Student: The target is a response regulatory domain-containing protein from Streptosporangiaceae.

Its sequence is: MALRCLIVDDNDHFLEVARGLLEREGIAVVGVASTKADALRLAEECRPDVTLIDIGLGEECGFDLARRLARVGYTERSSVILISAYAERDFADMIAASPAVAFLPKPDISGKAIREILGVAGTESVSVGEISPDPGRVVSEDGPRSPL

The starting binder is: MRIDRILLVFIAKRTGGVVPVAVLMRLRGRLRVLRFAVHPEEGRVVPEGSPEDRALFYELYPQFLDVIRVAYLAYRRDEELHIVNLPEYLRRQ

Predicted structure:
């Protein structure tokens, strides 16, 4: 089952780019929200595995949203990752005091980064290769490379 | 210069008679954090950070007076506070 992700950010262009990036990397973006109120509603409706929350959310604060999600118990099943275009050190004490499990700068957002934060083995887990009792698993692939 | 909006006031638990404060705000459309330490027993407030951060603190200082008041309350109560609506918080005190 793919990880199910909710993205909360008031920048529509970022939401579109992030959704495309994460979906290409096997994460299902089950919702996007641009306000705290919509994020709370969608977290309840969609029950995501992970919620990415921009620290600056218009006139609202991603730290407050993270605390609200924790108070209603959703962080028992859903991890919160704070994201920002600004440097982590600018928020380090606030991040440490928050219920978020991690912080990611927006340029570092990727399916790999999210899986590492959540402790979910990626598909490149070593166990895969050694099991290959299926040598024909050659990845039948198609090879690869994008054509030019 | 006027703060567009204070998004969060974080007041850490006192340590050694000092109350660390961070203010997350929107300033001229950009997200900004300023930090300062409140020393209630000495009646003193000390900005932290780069020289630019400290200069900005003094420029904005009158707009932090209510934050400083809350830091004094937090000091007396030995509390950590995360405040998203400062006027409402103060009215309940």
């Amino acid at each position: 089952m793919a990880l199910r992700c909710l993205i909360v950010d008031d920048n529509d262009h970022f939401l579109e780019v992030a959704r495309g990036l994460l979906e290409r990397e096997g994460i299902a973006v089950v919702g996007v929200a641009s306000t705290k109120a919509d994020a709370l509603r969608l977290a309840e409706e969609c029950r995501p595995d992970v919620t990415l929350i921009d620290i600056g959310l218009g006139e609202e604060c991603g730290f407050d949203l993270a605390r609200r999600l924790a108070r209603v118990g959703y962080t028992e099943r859903s991890s919160v990752i704070l994201i920002s275009a600004y440097a982590e050190r600018d928020f380090a004490d606030m991040i440490a005091a928050s219920p978020a499990v991690a912080f990611l700068p927006k340029p570092d957002i990727s399916g790999k980064a999210i899986r590492e934060i959540l402790g979910v083995a990626g598909t490149e887990s070593v166990s895969v290769g050694e099991i290959s009792p299926d040598p024909g698993r050659v990845v039948s692939e198609d090879g690869p490379r994008s054509p030019l | 210069m006027r703060i567009d909006r204070i998004l969060l006031v974080f007041i850490a638990k006192r340590t050694g008679g000092v109350v660390p404060v961070a203010v997350l705000m929107r300033l001229r459309g950009r997200l900004r954090v300023l930090r300062f330490a409140v020393h209630p027993e000495e009646g003193r407030v000390v900005p932290e950070g780069s020289p630019e951060d400290r200069a900005l603190f003094y420029e904005l200082y009158p707009q932090f007076l209510d934050v400083i008041r809350v830091a004094y309350l937090a000091y007396r109560r030995d509390e950590e506070l995360h405040i998203v609506n400062l006027p409402e918080y103060l009215r309940r005190q």

Tutor: Every structure and binding outcome here is a computer prediction, not a measurement.

Student: The first round is V84K. Binder Val84 sits in a loop, against the target's Asp64. Does the mutation raise predicted binding?

Tutor: It doesn't; it lowers it. The variant cannot be placed reliably on the target, so its contacts are unknown. Perhaps lysine is too long for this spot, despite the attractive charge nearby.

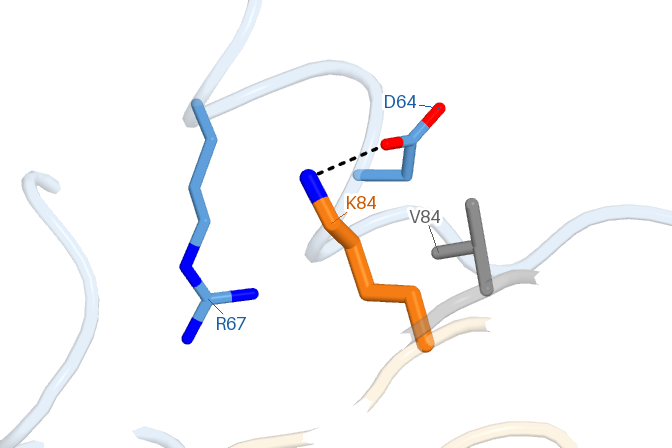
V84K near target Asp64 and Arg67, with the old side chain in gray, the new one in orange and target residues in blue. Each close-up shows one of several predicted models, with close polar atoms joined by dashes; a bond that most other predictions lack is treated as absent in the text.

Student: Binder Leu8, on the first strand, touches target Cys61, Phe63 and Met94. Is the L8Y variant worse at binding than the parent sequence, our best so far?

Tutor: No, it is predicted to be better, and L8Y is carried forward. Tyr8 meets the same residues, so its broad aromatic ring probably covers this hydrophobic patch more fully.

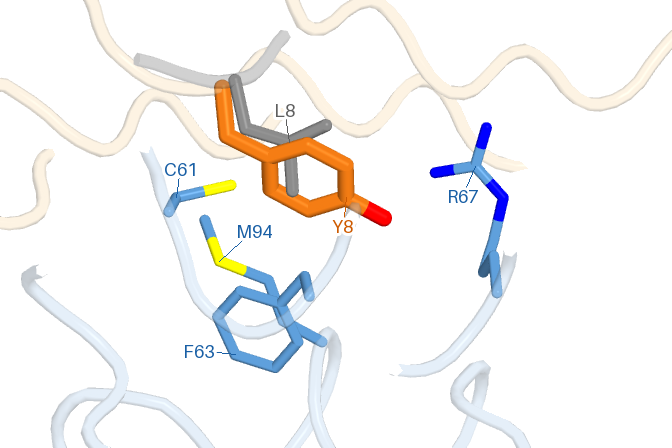
L8Y beside target Cys61, Phe63, Arg67 and Met94.

Student: Binder His82, on the fifth strand, rests against target Arg67. Would H82Y be preferred over the parent sequence?

Tutor: No, the parent sequence is expected to bind far better. Tyr82 still touches Arg67 and also reaches target Ala97, so the contacts don't explain the drop. Touching more of the target need not mean fitting it better.

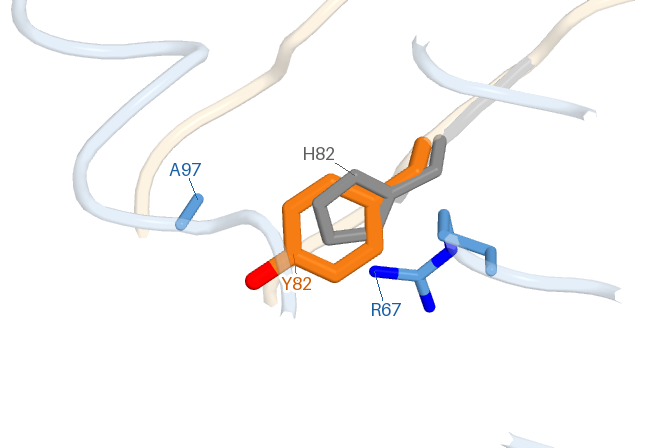
H82Y with target Arg67 and Ala97.

Student: Binder Arg26, on the second strand, hydrogen-bonds to the backbone of target Gly58. Which binds more tightly, R26Q or the parent sequence?

Tutor: The parent sequence does, by prediction. Gln26 only grazes Gly58, and binder Arg5 loses its hydrogen bond to the backbone of target Glu59. Glutamine may be too short to hold this target loop in place.

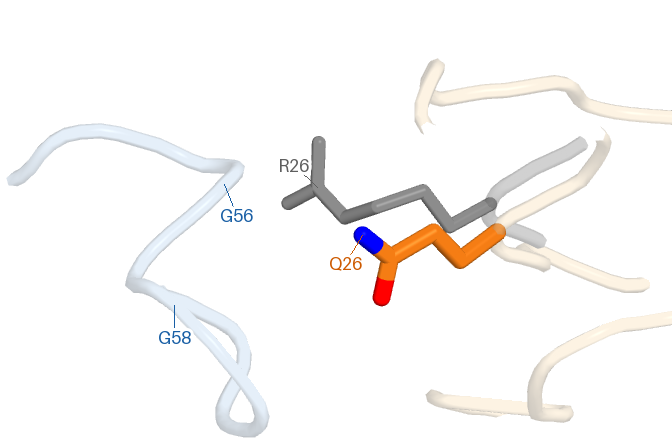
R26Q next to target Gly56 and Gly58.

Student: On the same strand, binder Ala22 just brushes target Asp93 and Met94. Tell me whether A22L raises binding.

Tutor: It doesn't; predicted binding falls sharply, and no dependable arrangement of the complex emerges. A branched, greasy side chain may be a poor neighbour for the charged Asp93.

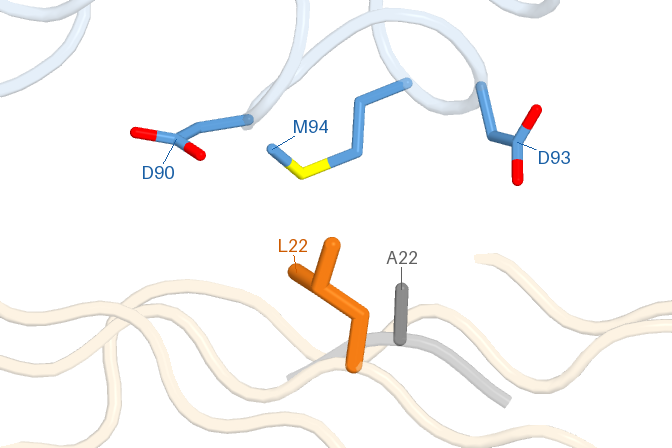
A22L near target Asp90, Asp93 and Met94.

Student: Next is Y8V+R32Y. Binder Tyr8 lies against target Cys61, Phe63 and Met94, while binder Arg32, on the third strand, has no lasting target contact. Is this variant worse than the parent sequence?

Tutor: Yes, it is predicted to be far worse. Val8 loses Cys61, and Tyr32 makes no consistent contact. Binder Arg5 and Leu7 let go of target Glu59, although binder Val33 and His82 pick up target Asp90 and Ala97, respectively. Losing the ring at position 8 is a plausible cause, but this round cannot separate the mutations.

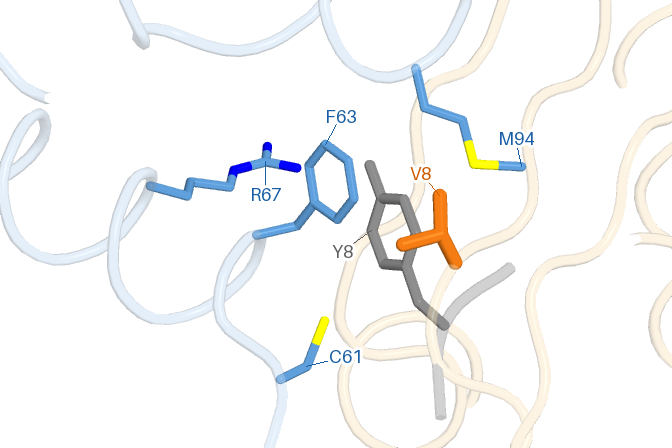
Y8V with target Cys61, Phe63, Arg67 and Met94.

Student: Binder Arg35, on the third strand, forms a salt bridge with target Asp93 and a hydrogen bond to the backbone of target Asp90. Would R35Y be preferred for engaging the target?

Tutor: No, the parent sequence has much better computed binding. Tyr35 hydrogen-bonds to the target backbone at Asp90 and Ala92 and leans on Asp93, but the salt bridge is gone. This acidic stretch seems to favor a positive charge over an extra hydrogen bond.

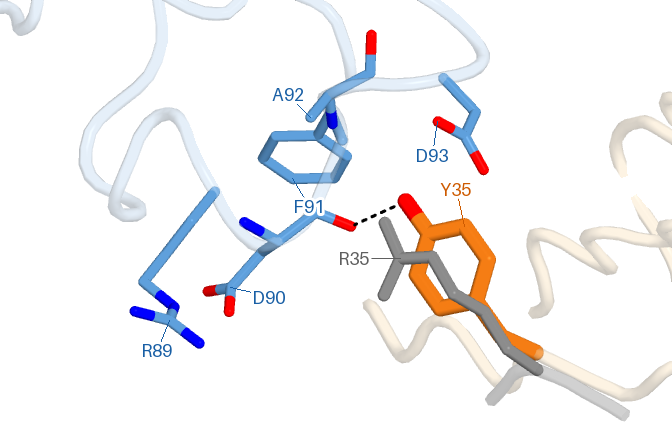
R35Y beside target Arg89, Asp90, Phe91, Ala92 and Asp93.

Student: F10Y+R35K changes that same arginine along with binder Phe10, which touches target Asp93, Met94 and Ala97 from the first strand. Which binds more tightly, this variant or the parent sequence?

Tutor: The variant is predicted to, so both mutations are kept. Tyr10 touches only Ala97, and Lys35 retains the Asp93 salt bridge without the backbone hydrogen bond. Binder Leu31 also loses touch with target Gly56. These thinner contacts don't account for the gain, and neither mutation can take the credit alone.

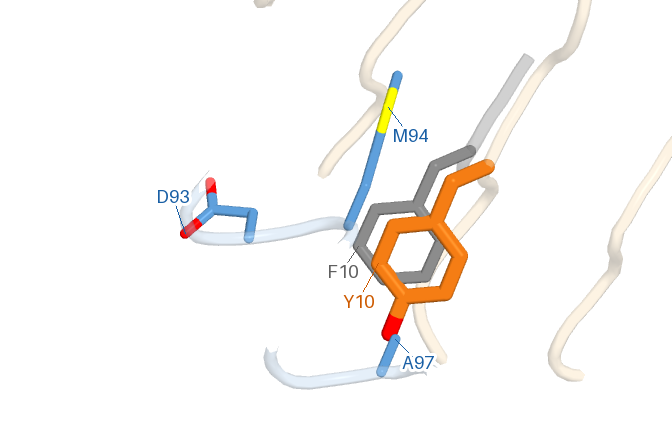
F10Y near target Asp93, Met94 and Ala97.

Student: Binder Lys35 now pairs with target Asp93. Does K35Y raise binding?

Tutor: It doesn't; it lowers predicted binding steeply. Tyr35 hydrogen-bonds to the backbone of target Asp90 and touches Asp93, while binder Tyr10 and Leu31 regain target Met94 and Gly56, respectively. As with R35Y, the added contacts apparently cannot make up for the lost charge.

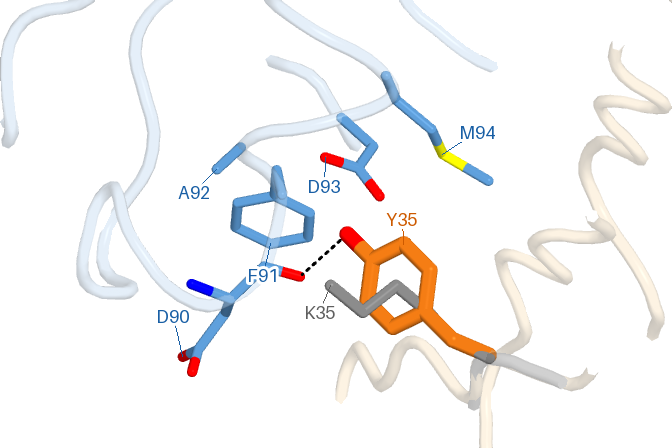
K35Y with target Asp90, Phe91, Ala92, Asp93 and Met94.

Student: Binder Leu31, on the third strand, nestles against target Tyr86 and hydrogen-bonds to it through its own backbone. Is L31E worse than the parent sequence?

Tutor: Yes, far worse in the prediction, which gives no trustworthy placement for the binder. Glutamate probably pays a high price for shedding water beside an aromatic ring, on a target face that is already acidic.

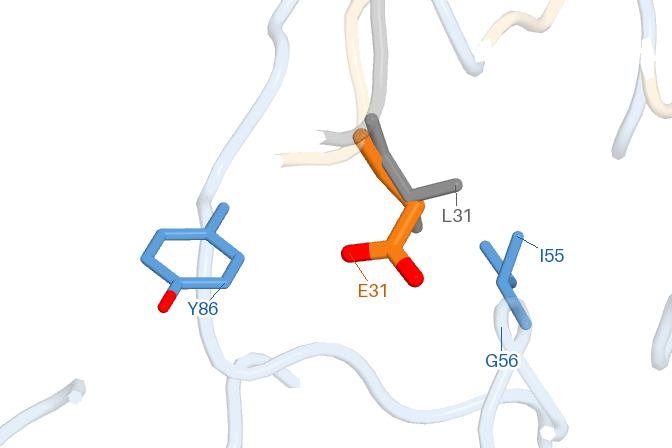
L31E near target Ile55, Gly56 and Tyr86.

Student: L31M puts methionine in place of that leucine beside target Tyr86. Would it be preferred over the parent sequence?

Tutor: No, the parent sequence is modelled as binding better. Met31 keeps the backbone hydrogen bond and touches target Ile55, Gly56, Tyr86 and Phe91, so the contacts offer no clear reason. Holding the more flexible methionine still may carry a cost.

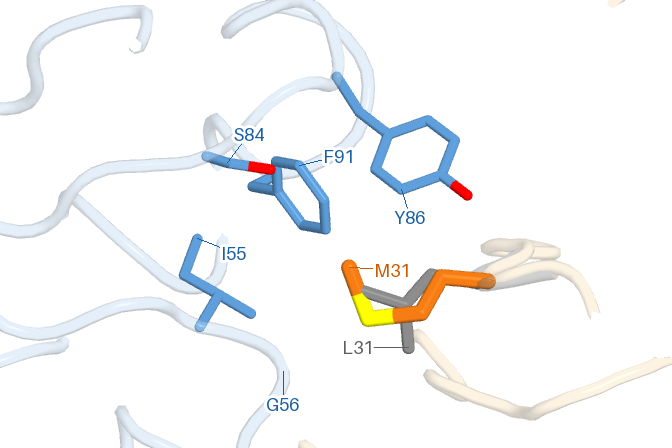
L31M among target Ile55, Gly56, Ser84, Tyr86 and Phe91.

Student: In the current parent sequence, binder Ala22 rests on target Met94. Compare A22R with it: which binds more tightly?

Tutor: The A22R variant, by prediction, and it becomes the parent sequence. Arg22 lies along target Asp93 and Met94 and forms a salt bridge with Asp93, while binder Lys35 gives up its own. The binder shifts: its Tyr10 gains target Met94, its Leu24 trades Met94 for target Ile55, and its Leu31 gains target Gly56. Arginine likely suits this spot because it offers both a nonpolar stem and the charged tip that leucine lacks.

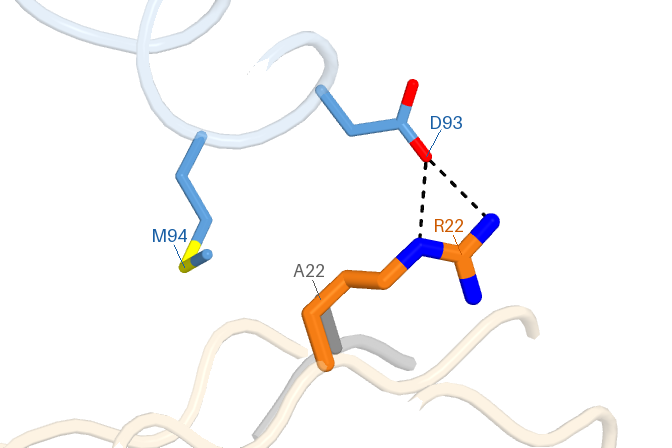
A22R beside target Asp93 and Met94.

Student: Binder His39, on the third strand, has no regular contact with the target. Say whether H39Y raises binding.

Tutor: It doesn't; predicted binding is about flat, so His39 stays. Tyr39 also makes no stable contact, which suggests that the position lies outside the interface.

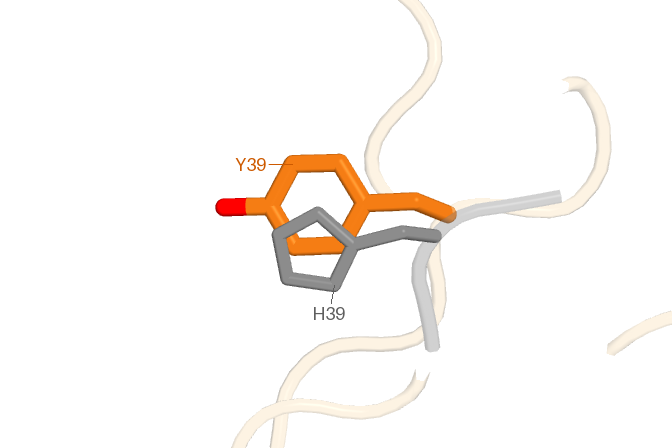
H39Y, with no target residue close enough to be drawn.

Student: Back in the loop, binder Val84 touches target Asp64. Is V84A worse than the parent sequence?

Tutor: No, its computed binding is better, and V84A is kept. Ala84 still touches Asp64, and binder Tyr8 now reaches that residue too, while leaving target Met94. A smaller side chain may give the tyrosine room to settle, which would also fit the poor result with lysine.

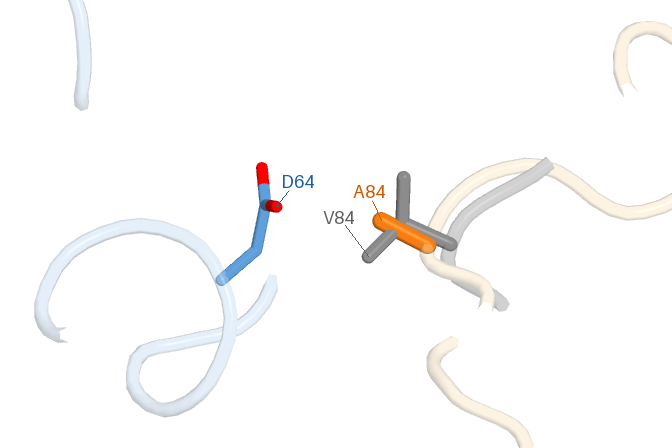
V84A next to target Asp64.

Student: Binder Leu31 now touches target Gly56 and Tyr86, with its backbone hydrogen bond to Tyr86 intact. Would L31K be preferred?

Tutor: No, the parent sequence is expected to bind far better. Lys31 touches both residues and hydrogen-bonds to the Gly56 backbone, but the bond to Tyr86 is lost. Binder Arg5 and Leu24 also release target Glu59 and Phe63, respectively. New contacts, including a salt bridge from binder Arg26 to Glu59, don't compensate. With both charges faring badly, position 31 appears to need a nonpolar side chain.

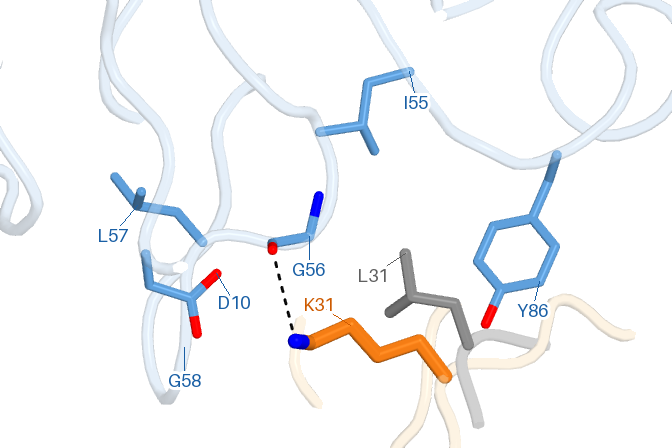
L31K among target Asp10, Ile55, Gly56, Leu57, Gly58 and Tyr86.

Student: Consider R26E+V33M. Binder Arg26 hydrogen-bonds to the backbone of target Gly58, and binder Val33, on the third strand, touches target Phe91 and Met94. Which binds more tightly, the variant or the parent sequence?

Tutor: The parent sequence, by a wide predicted margin. The variant's position on the target is too uncertain to read contacts from. Glutamate cannot donate arginine's hydrogen bond and may repel target Glu59, while methionine may crowd the hydrophobic patch. Either or both could be responsible.

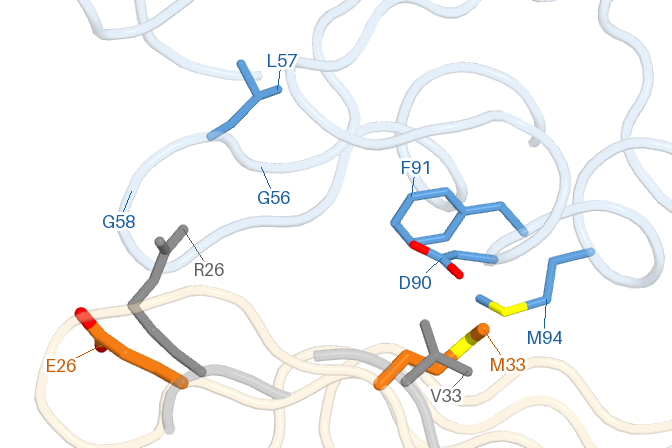
R26E+V33M near target Gly56, Leu57, Gly58, Asp90, Phe91 and Met94.

Student: Which design comes out best overall?

Tutor: The one carrying L8Y+F10Y+A22R+R35K+V84A. It is predicted to bind far better than the start, and its interface is modelled with confidence.

Its sequence is: MRIDRILYVYIAKRTGGVVPVRVLMRLRGRLRVLKFAVHPEEGRVVPEGSPEDRALFYELYPQFLDVIRVAYLAYRRDEELHIANLPEYLRRQ

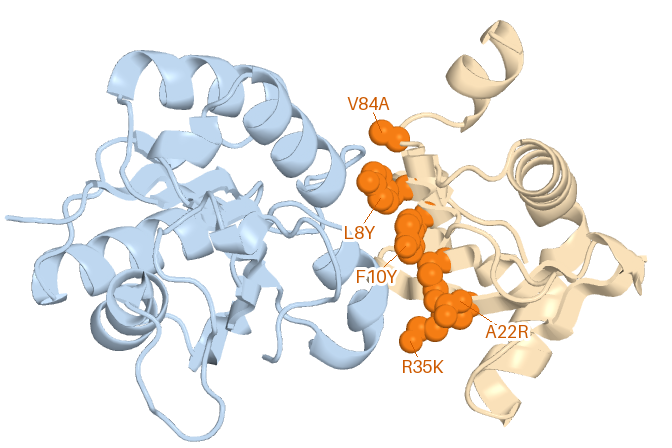
The whole final complex, with the target in pale blue, the binder in pale orange and side chains that differ from the start as orange spheres.

Student: What does this target want from a binder?

Tutor: The predictions favor strands that lay aromatic and nonpolar side chains over the target's Phe63, Phe91 and Met94. Binder Tyr8, Tyr10, Leu24 and Val33 do that job, with tyrosine preferred to leucine at position 8. Beside target Tyr86, binder position 31 does best with leucine among the residues tried.

Around that patch, they favor positive side chains. Binder Arg22 pairs with target Asp93, and binder Lys35 ends up hydrogen-bonded to the backbone of target Arg89. Binder Arg26 and Arg5 hold the target loop at Gly58 and Glu59, with binder Leu7 alongside. Facing target Asp64 and Arg67, the preference is for a small residue at binder position 84 and for histidine over tyrosine at 82.

On the binder, the predictions argue against either charge at 31, tyrosine at 35, leucine at 22, lysine at 84 and trading Arg26 for glutamine. Added contacts alone are a poor guide, since several variants gain them and still lose predicted binding.